# Fitting a minibinder to a DUF6894 protein

An aspartate on one of the target's helices is a meeting point for side chains from a strand and both helices of the starting binder. The target is a DUF6894 domain-containing protein from Nitrobacteraceae, and its partner is an 83-residue minibinder. All structures and outcomes here are model predictions, with no experiment behind them.

Target sequence: MPIFHFDIADRVRLEDPVGLDCDSEHDARRTADLIARQIAIDLAGDSEPRAVVVVDEAGSEIYHAPVRA

Starting binder: MKRYYRAMLQDKKTGKLVGDREDMTLKEVIDFSKELKEKFNLKSLNSATIIEKVRENGSYEADVEGKFYFTLELLYEKPVLNQ

Folding the sequences together gives this model.
Amino acid sequence: MPIFHFDIADRVRLEDPVGLDCDSEHDARRTADLIARQIAIDLAGDSEPRAVVVVDEAGSEIYHAPVRA
Amino acid sequence: MKRYYRAMLQDKKTGKLVGDREDMTLKEVIDFSKELKEKFNLKSLNSATIIEKVRENGSYEADVEGKFYFTLELLYEKPVLNQ
Repeated sequence: MPIFHFDIADRVRLEDPVGLDCDSEHDARRTADLIARQIAIDLAGDSEPRAVVVVDEAGSEIYHAPVRA
Repeated sequence: MKRYYRAMLQDKKTGKLVGDREDMTLKEVIDFSKELKEKFNLKSLNSATIIEKVRENGSYEADVEGKFYFTLELLYEKPVLNQ
């Protein structure tokens, strides 16, 4: 199963040292959206633009899941 | 429910906790992670993956650049009061 990395990006990038096995790029995008939603709940009231960024094994950013308040 | 966390950074060579803060909201965890990243000149530290693993398992420990262990732990949850 391919490994995708899920960074947190705002003004500063927190690069993911671990990664998650995902079945496909589609699964990775879905996973990022779900994580972003959960983070947004915990960050309630924070309006700073933030995203969960999906990075593939080649180092390419393939998706940005916005963290919305 | 609002979640509160402990984050620890342990130097692998000395075994000392060089970062340890508890009773943090997730926003404070993210801010603390950025502080530690800057202080120790790291590229990676905390991430969306680690946050998710902690939500699933209660805690997670990551090896960071072969130099540190970063541990995130969910301590407790409190109801959010409507105001």

That aspartate, Asp42, shares its helix with the target's hydrophobic Ile35, Ile39 and Leu43. The site also takes in the target's strand and loop residues from Phe6 to Leu20. Each step mutates the best binder so far, called the reference, and is judged against it. Only gains carry forward.

## Around the target's Asp42 and Val18

Step 1, Tyr5→Gln, is a large predicted loss. From the binder's first strand, tyrosine hydrogen-bonds to target Asp42, while glutamine finds no lasting partner. It can donate a hydrogen bond too, but probably lacks the reach.

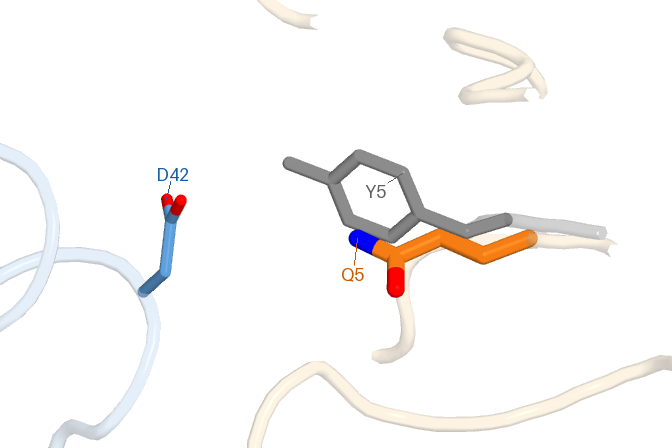
Tyr5→Gln beside target Asp42, with the old side chain gray, the new one orange and the target blue. Only one of the repeated predictions is pictured each time, with dashes for its possible hydrogen bonds; only those that persist from model to model count as bonds in the text.

In step 2, Tyr60→Arg also brings a large predicted loss. The ring on the binder's third strand rests against target Val18, which arginine only grazes. A flexible, charged side chain seems a poor cover for this nonpolar spot.

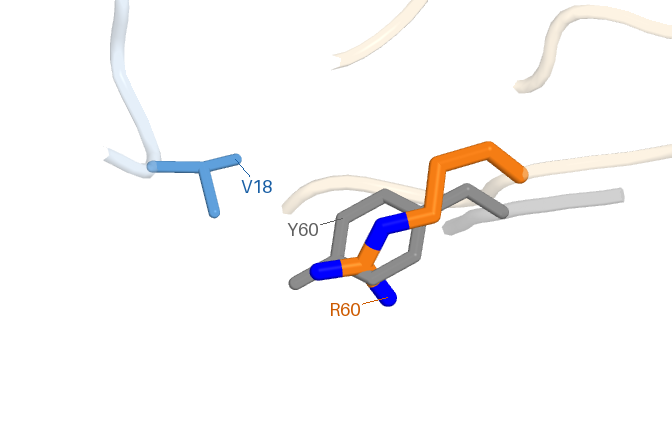
Tyr60→Arg next to target Val18.

Step 3 tries Leu26→His, and the predicted loss is large. Leucine on the binder's first helix nestles against target Ile39, Asp42 and Leu43. With histidine, the binder cannot be placed reliably, perhaps because a polar ring suits this mostly greasy patch badly.

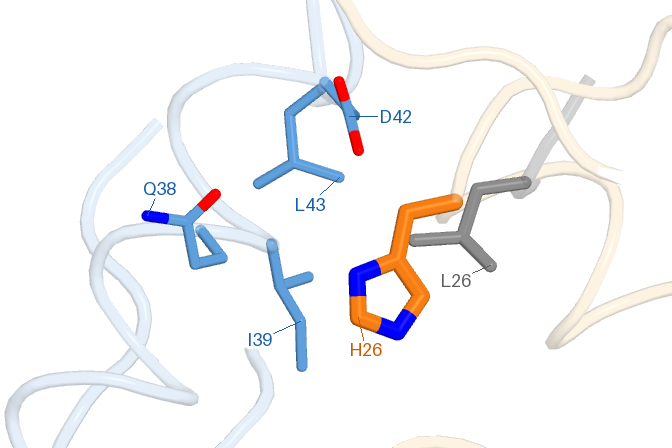
Leu26→His among target Gln38, Ile39, Asp42 and Leu43.

Arg55→Tyr, step 4, earns a predicted gain and enters the reference. Arginine on the binder's second helix makes a salt bridge with target Asp42 and a hydrogen bond to Gln38. Tyrosine still lies against Gln38 but hydrogen-bonds to Asp42. Its stiffer ring may supply packing and a polar tip with less flexibility to give up.

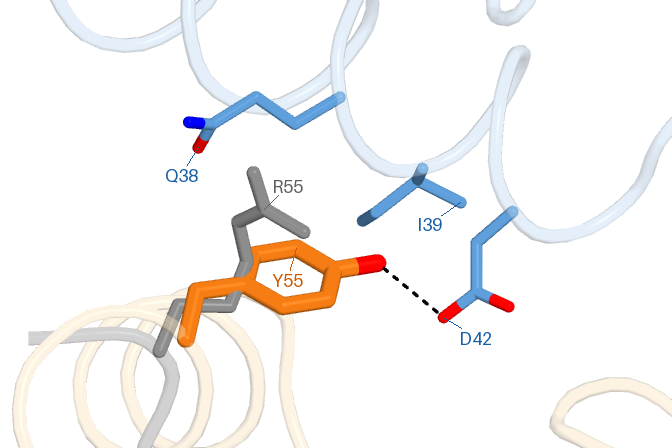
Arg55→Tyr with target Gln38, Ile39 and Asp42.

## Along the binder's helices

Step 5 is Lys34→Glu, a large predicted loss. Lysine on the first helix forms a salt bridge with target Asp10 and leans on Val12 and Leu14. The variant has no dependable docking arrangement. Trading attraction for repulsion near Asp10 may be costly in this sequence context.

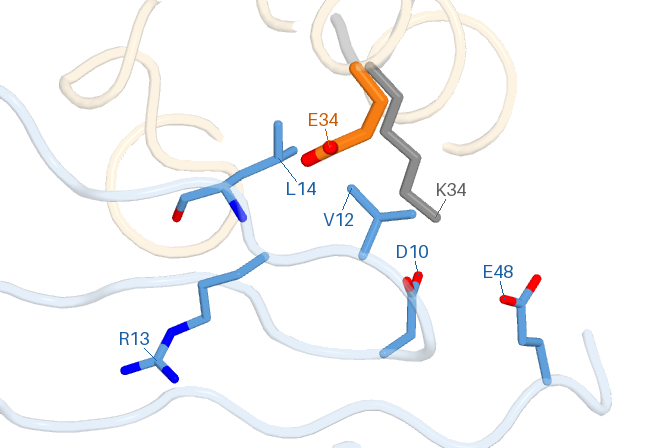
Lys34→Glu laid onto the reference pose, near target Asp10, Val12 and Leu14.

A swap of Ala48→Tyr in step 6 produces a large predicted loss. Alanine on the second helix fits against target Phe6 and Val52, with a hydrogen bond between its backbone and that of Phe6. Tyrosine leaves the complex uncertain, suggesting that so close an approach has no room for a ring.

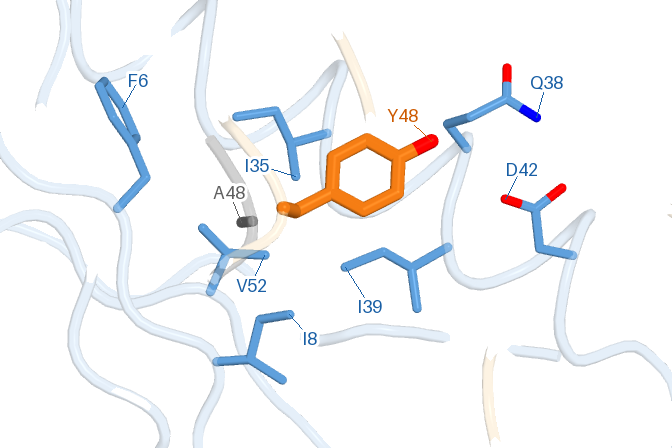
Ala48→Tyr amid target residues including Phe6, Ile35 and Val52.

Step 7, Lys37→Asp, ends in a large predicted loss. This first-helix lysine only brushes target Arg13 and Leu14, yet the variant has no convincing placement. Such faint contacts do not explain the result.

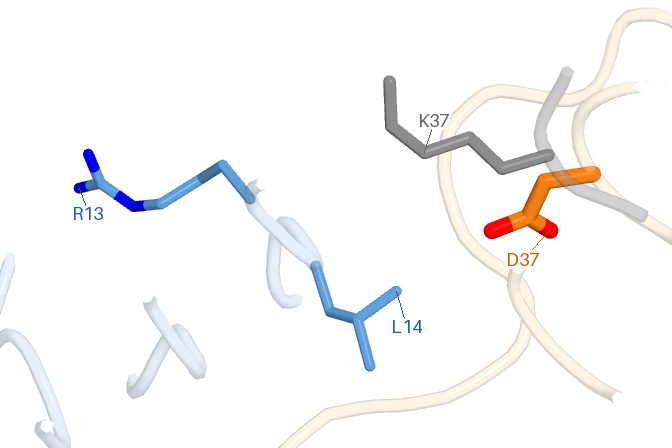
Lys37→Asp near target Arg13 and Leu14.

Step 8 combines Leu26→Met + Leu45→Tyr + Asn46→Leu for a predicted loss. Methionine keeps target Asp42 and Leu43 but lets go of Ile39. In the binder's loop, position 45 retains its backbone hydrogen bond with target Glu15, and Leu46 settles on target Leu14, which asparagine hardly reached. Binder Ser33 loses Leu14, while binder Tyr5 adds packing against Asp42. No single mutation can take the blame.

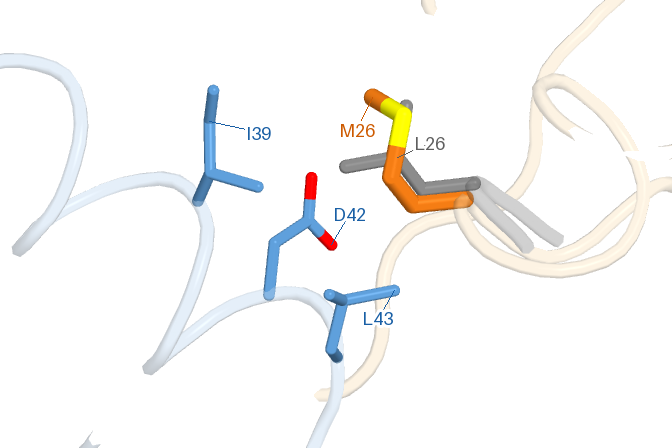
Leu26→Met with target Ile39, Asp42 and Leu43.

With Lys37→Ala, step 9 gives a large predicted loss. The light touch on target Arg13 and Leu14 again gives way to an uncertain complex. Since a neutral replacement suffers as well as an acidic one, the lysine's length or positive charge probably contributes something the contacts miss.

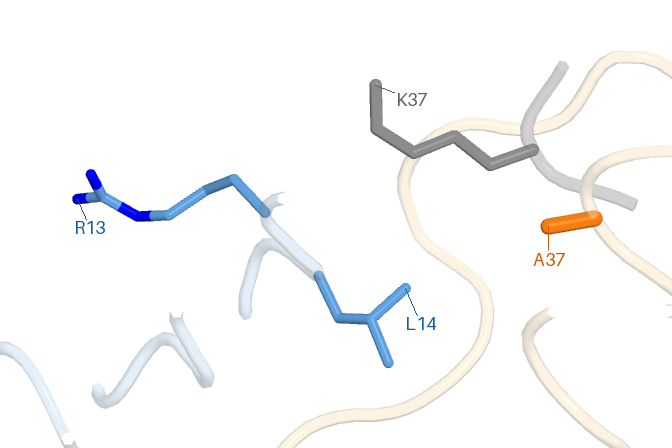
Lys37→Ala near target Arg13 and Leu14.

Ser33→Asn in step 10 is another large predicted loss. Serine on the first helix sits against target Leu14, and with asparagine no trustworthy binding geometry emerges. The bigger amide may crowd that contact.

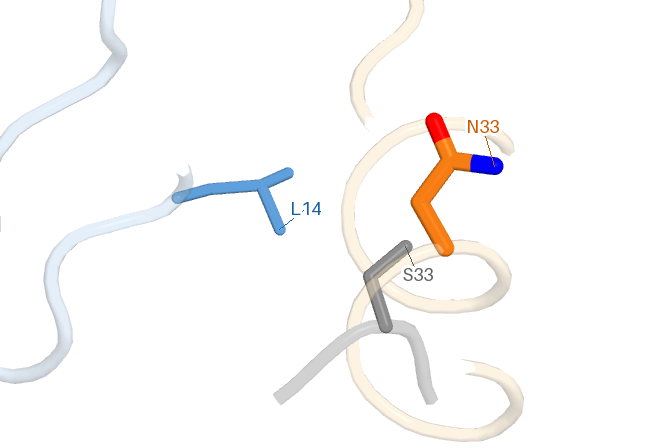
Ser33→Asn beside target Leu14.

Step 11 makes Ile51→Lys, at a large predicted loss. Isoleucine on the second helix meets target Ile39, hydrocarbon against hydrocarbon, whereas the lysine variant cannot be docked with confidence. The cost of burying a charge is a likely cause.

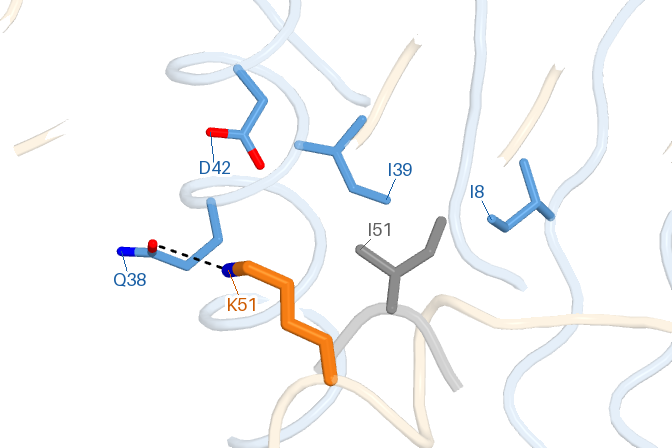
Ile51→Lys among target Ile8, Gln38, Ile39 and Asp42.

Next door, Glu52→Leu gives step 12 a predicted gain and is carried forward. Both side chains lie against target Ile35, so the partner stays the same while the chemistry changes. Leucine plausibly offers a better nonpolar surface, with no carboxylate to keep hydrated.

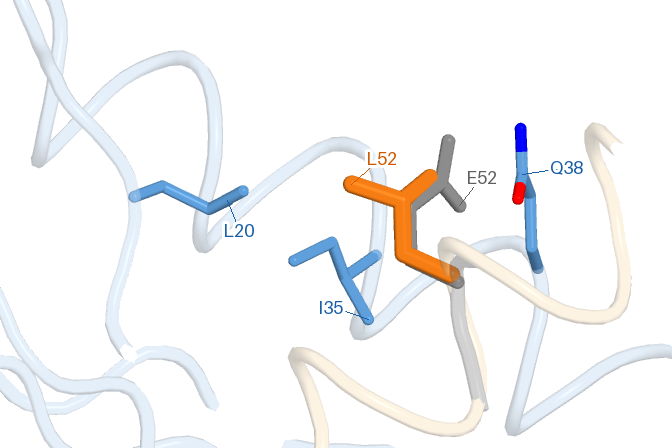
Glu52→Leu with target Leu20, Ile35 and Gln38.

Step 13 groups Leu26→Phe + Leu52→Val + Ala62→Val, and a large predicted loss follows. In the reference, Leu26 covers the target's Ile39 patch, Leu52 meets target Ile35, and Ala62 skims target Pro17 and Val18. The variant's placement is unreliable. Extra bulk at 26 or 62, or shorter reach at 52, could each be responsible.

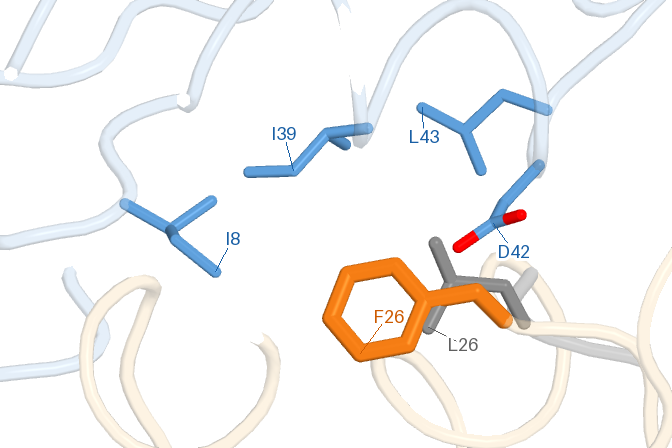
Leu26→Phe among target Ile8, Ile39, Asp42 and Leu43.

## The target's stretch from Asp10 to Pro17

Step 14, Asp63→Ser, leaves the prediction essentially level, so the reference keeps aspartate. Either residue on the binder's third strand only glances off target Pro17, as might be expected of a peripheral position.

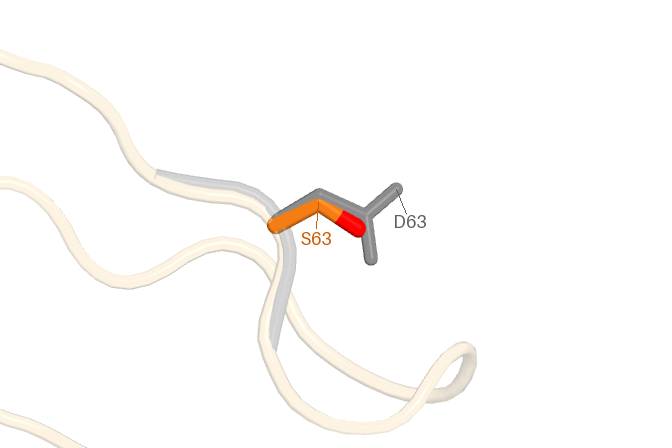
A close view of Asp63→Ser.

In step 15, Lys34→Glu + Asn41→Asp + Asn46→Leu yields a predicted gain and becomes the reference. Lysine had salt bridges to target Asp10 and Glu48 but lay near the target's positive Arg50. Glutamate instead pairs with target Arg11 and rests on Asp10, Val12 and Leu14, although both it and binder Asp31 sit near Asp10's like charge. Binder Leu46 turns a marginal contact into packing against target Ile8 and Leu14. Position 41 has no persistent partner before or after, and binder Arg3 adds packing against target Asp42.

Lys34→Glu alone was a large predicted loss on an earlier reference, so its effect appears to depend on context. The new leucine may compensate, but nothing isolates its contribution.

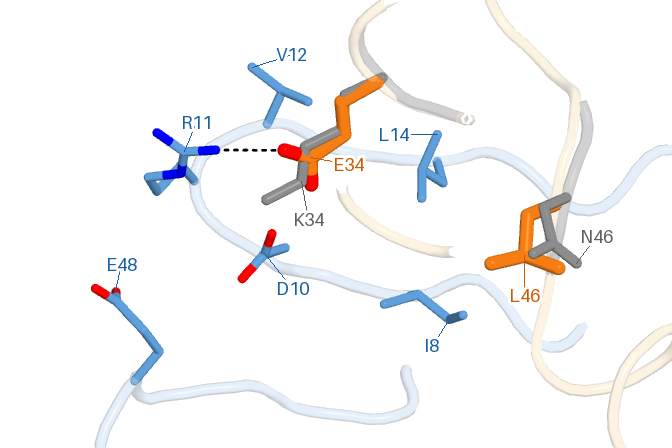
Lys34→Glu + Asn46→Leu with target residues including Ile8, Asp10, Arg11 and Leu14.

Arg3→Phe + Lys43→Asp + Ser44→Asp makes step 16 a large predicted loss. Phenylalanine touches target Asp42 and forms a backbone hydrogen bond with it, but arginine's salt bridge is gone. Position 43 loses its backbone bond to target Glu15. Position 44 trades packing against target Glu15 and Pro17 for contact with Leu14 and a hydrogen bond to Glu15's backbone. Binder Leu46 also slips off target Ile8. Making the binder more negative beside an acidic site may hurt, though the mutations cannot be separated.

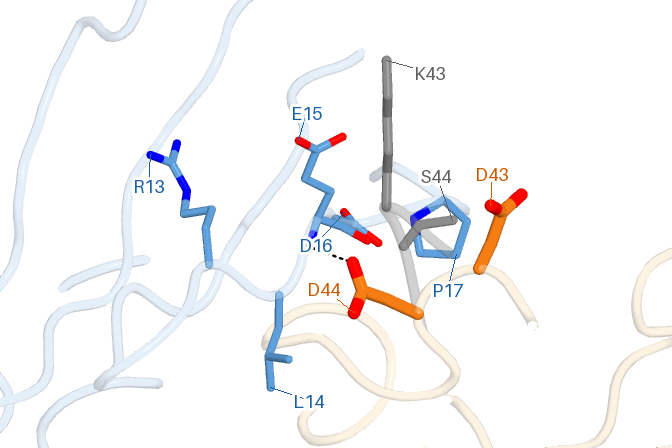
Ser44→Asp + Lys43→Asp along target Arg13 through Pro17.

For step 17, Tyr5→Lys + Leu26→Ile + Ser47→Tyr, the result is a large predicted loss. Binder Tyr5 hydrogen-bonds to target Asp42, Leu26 covers the neighboring hydrophobic patch, and Ser47 hydrogen-bonds snugly to target Asp16. With all of them changed, the complex is too uncertain to reveal which matters most.

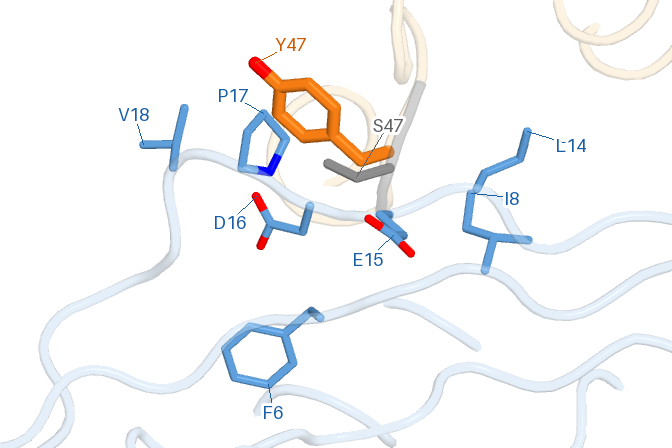
Ser47→Tyr near target residues including Glu15, Asp16 and Pro17.

Step 18, Leu45→Val, registers a large predicted loss. Leucine's backbone hydrogen-bonds to that of target Glu15, while valine holds no stable contact. New contacts appear elsewhere, including a bond from binder Ser44 to the Glu15 backbone, without making up the difference. Valine branches close to the main chain and may reshape the loop.

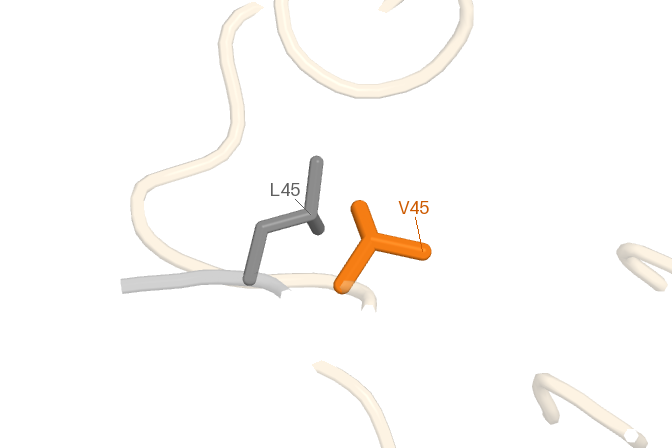
A close view of Leu45→Val.

## The whole interface

The best design comes from step 15 and represents a large predicted gain over the start, with a confidently modelled interface. It carries Lys34→Glu + Asn41→Asp + Asn46→Leu + Glu52→Leu + Arg55→Tyr.

Final binder: MKRYYRAMLQDKKTGKLVGDREDMTLKEVIDFSEELKEKFDLKSLLSATIILKVYENGSYEADVEGKFYFTLELLYEKPVLNQ

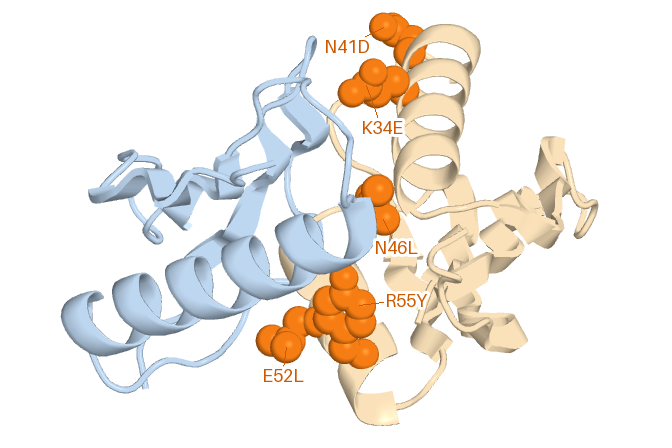
The final complex, with the target pale blue, the binder pale orange and side chains that differ from the start as orange spheres.

Against the target's helix, the predictions favor polar partners for Asp42 with nonpolar cover alongside. Binder Tyr5 and Tyr55 supply hydrogen bonds and Arg3 a salt bridge, while Leu26, Ile51 and Leu52 cover the target's Ile35, Ile39 and Leu43. Elsewhere on the binder, they favor small residues at 33 and 48, lysine at 37, and tyrosine at 60 over target Val18.

Along the target's strands and loops, the favored binder bonds to Glu15 through the backbones of Lys43 and Leu45, and to Asp16 through Ser47 and Thr49. Its Glu34, Asp41 and Leu46 are supported only as a set. The predictions argue against polar or charged replacements at the hydrophobic contacts, extra bulk at the tight spots, and changes that pull the binder's loop out of its backbone pairing.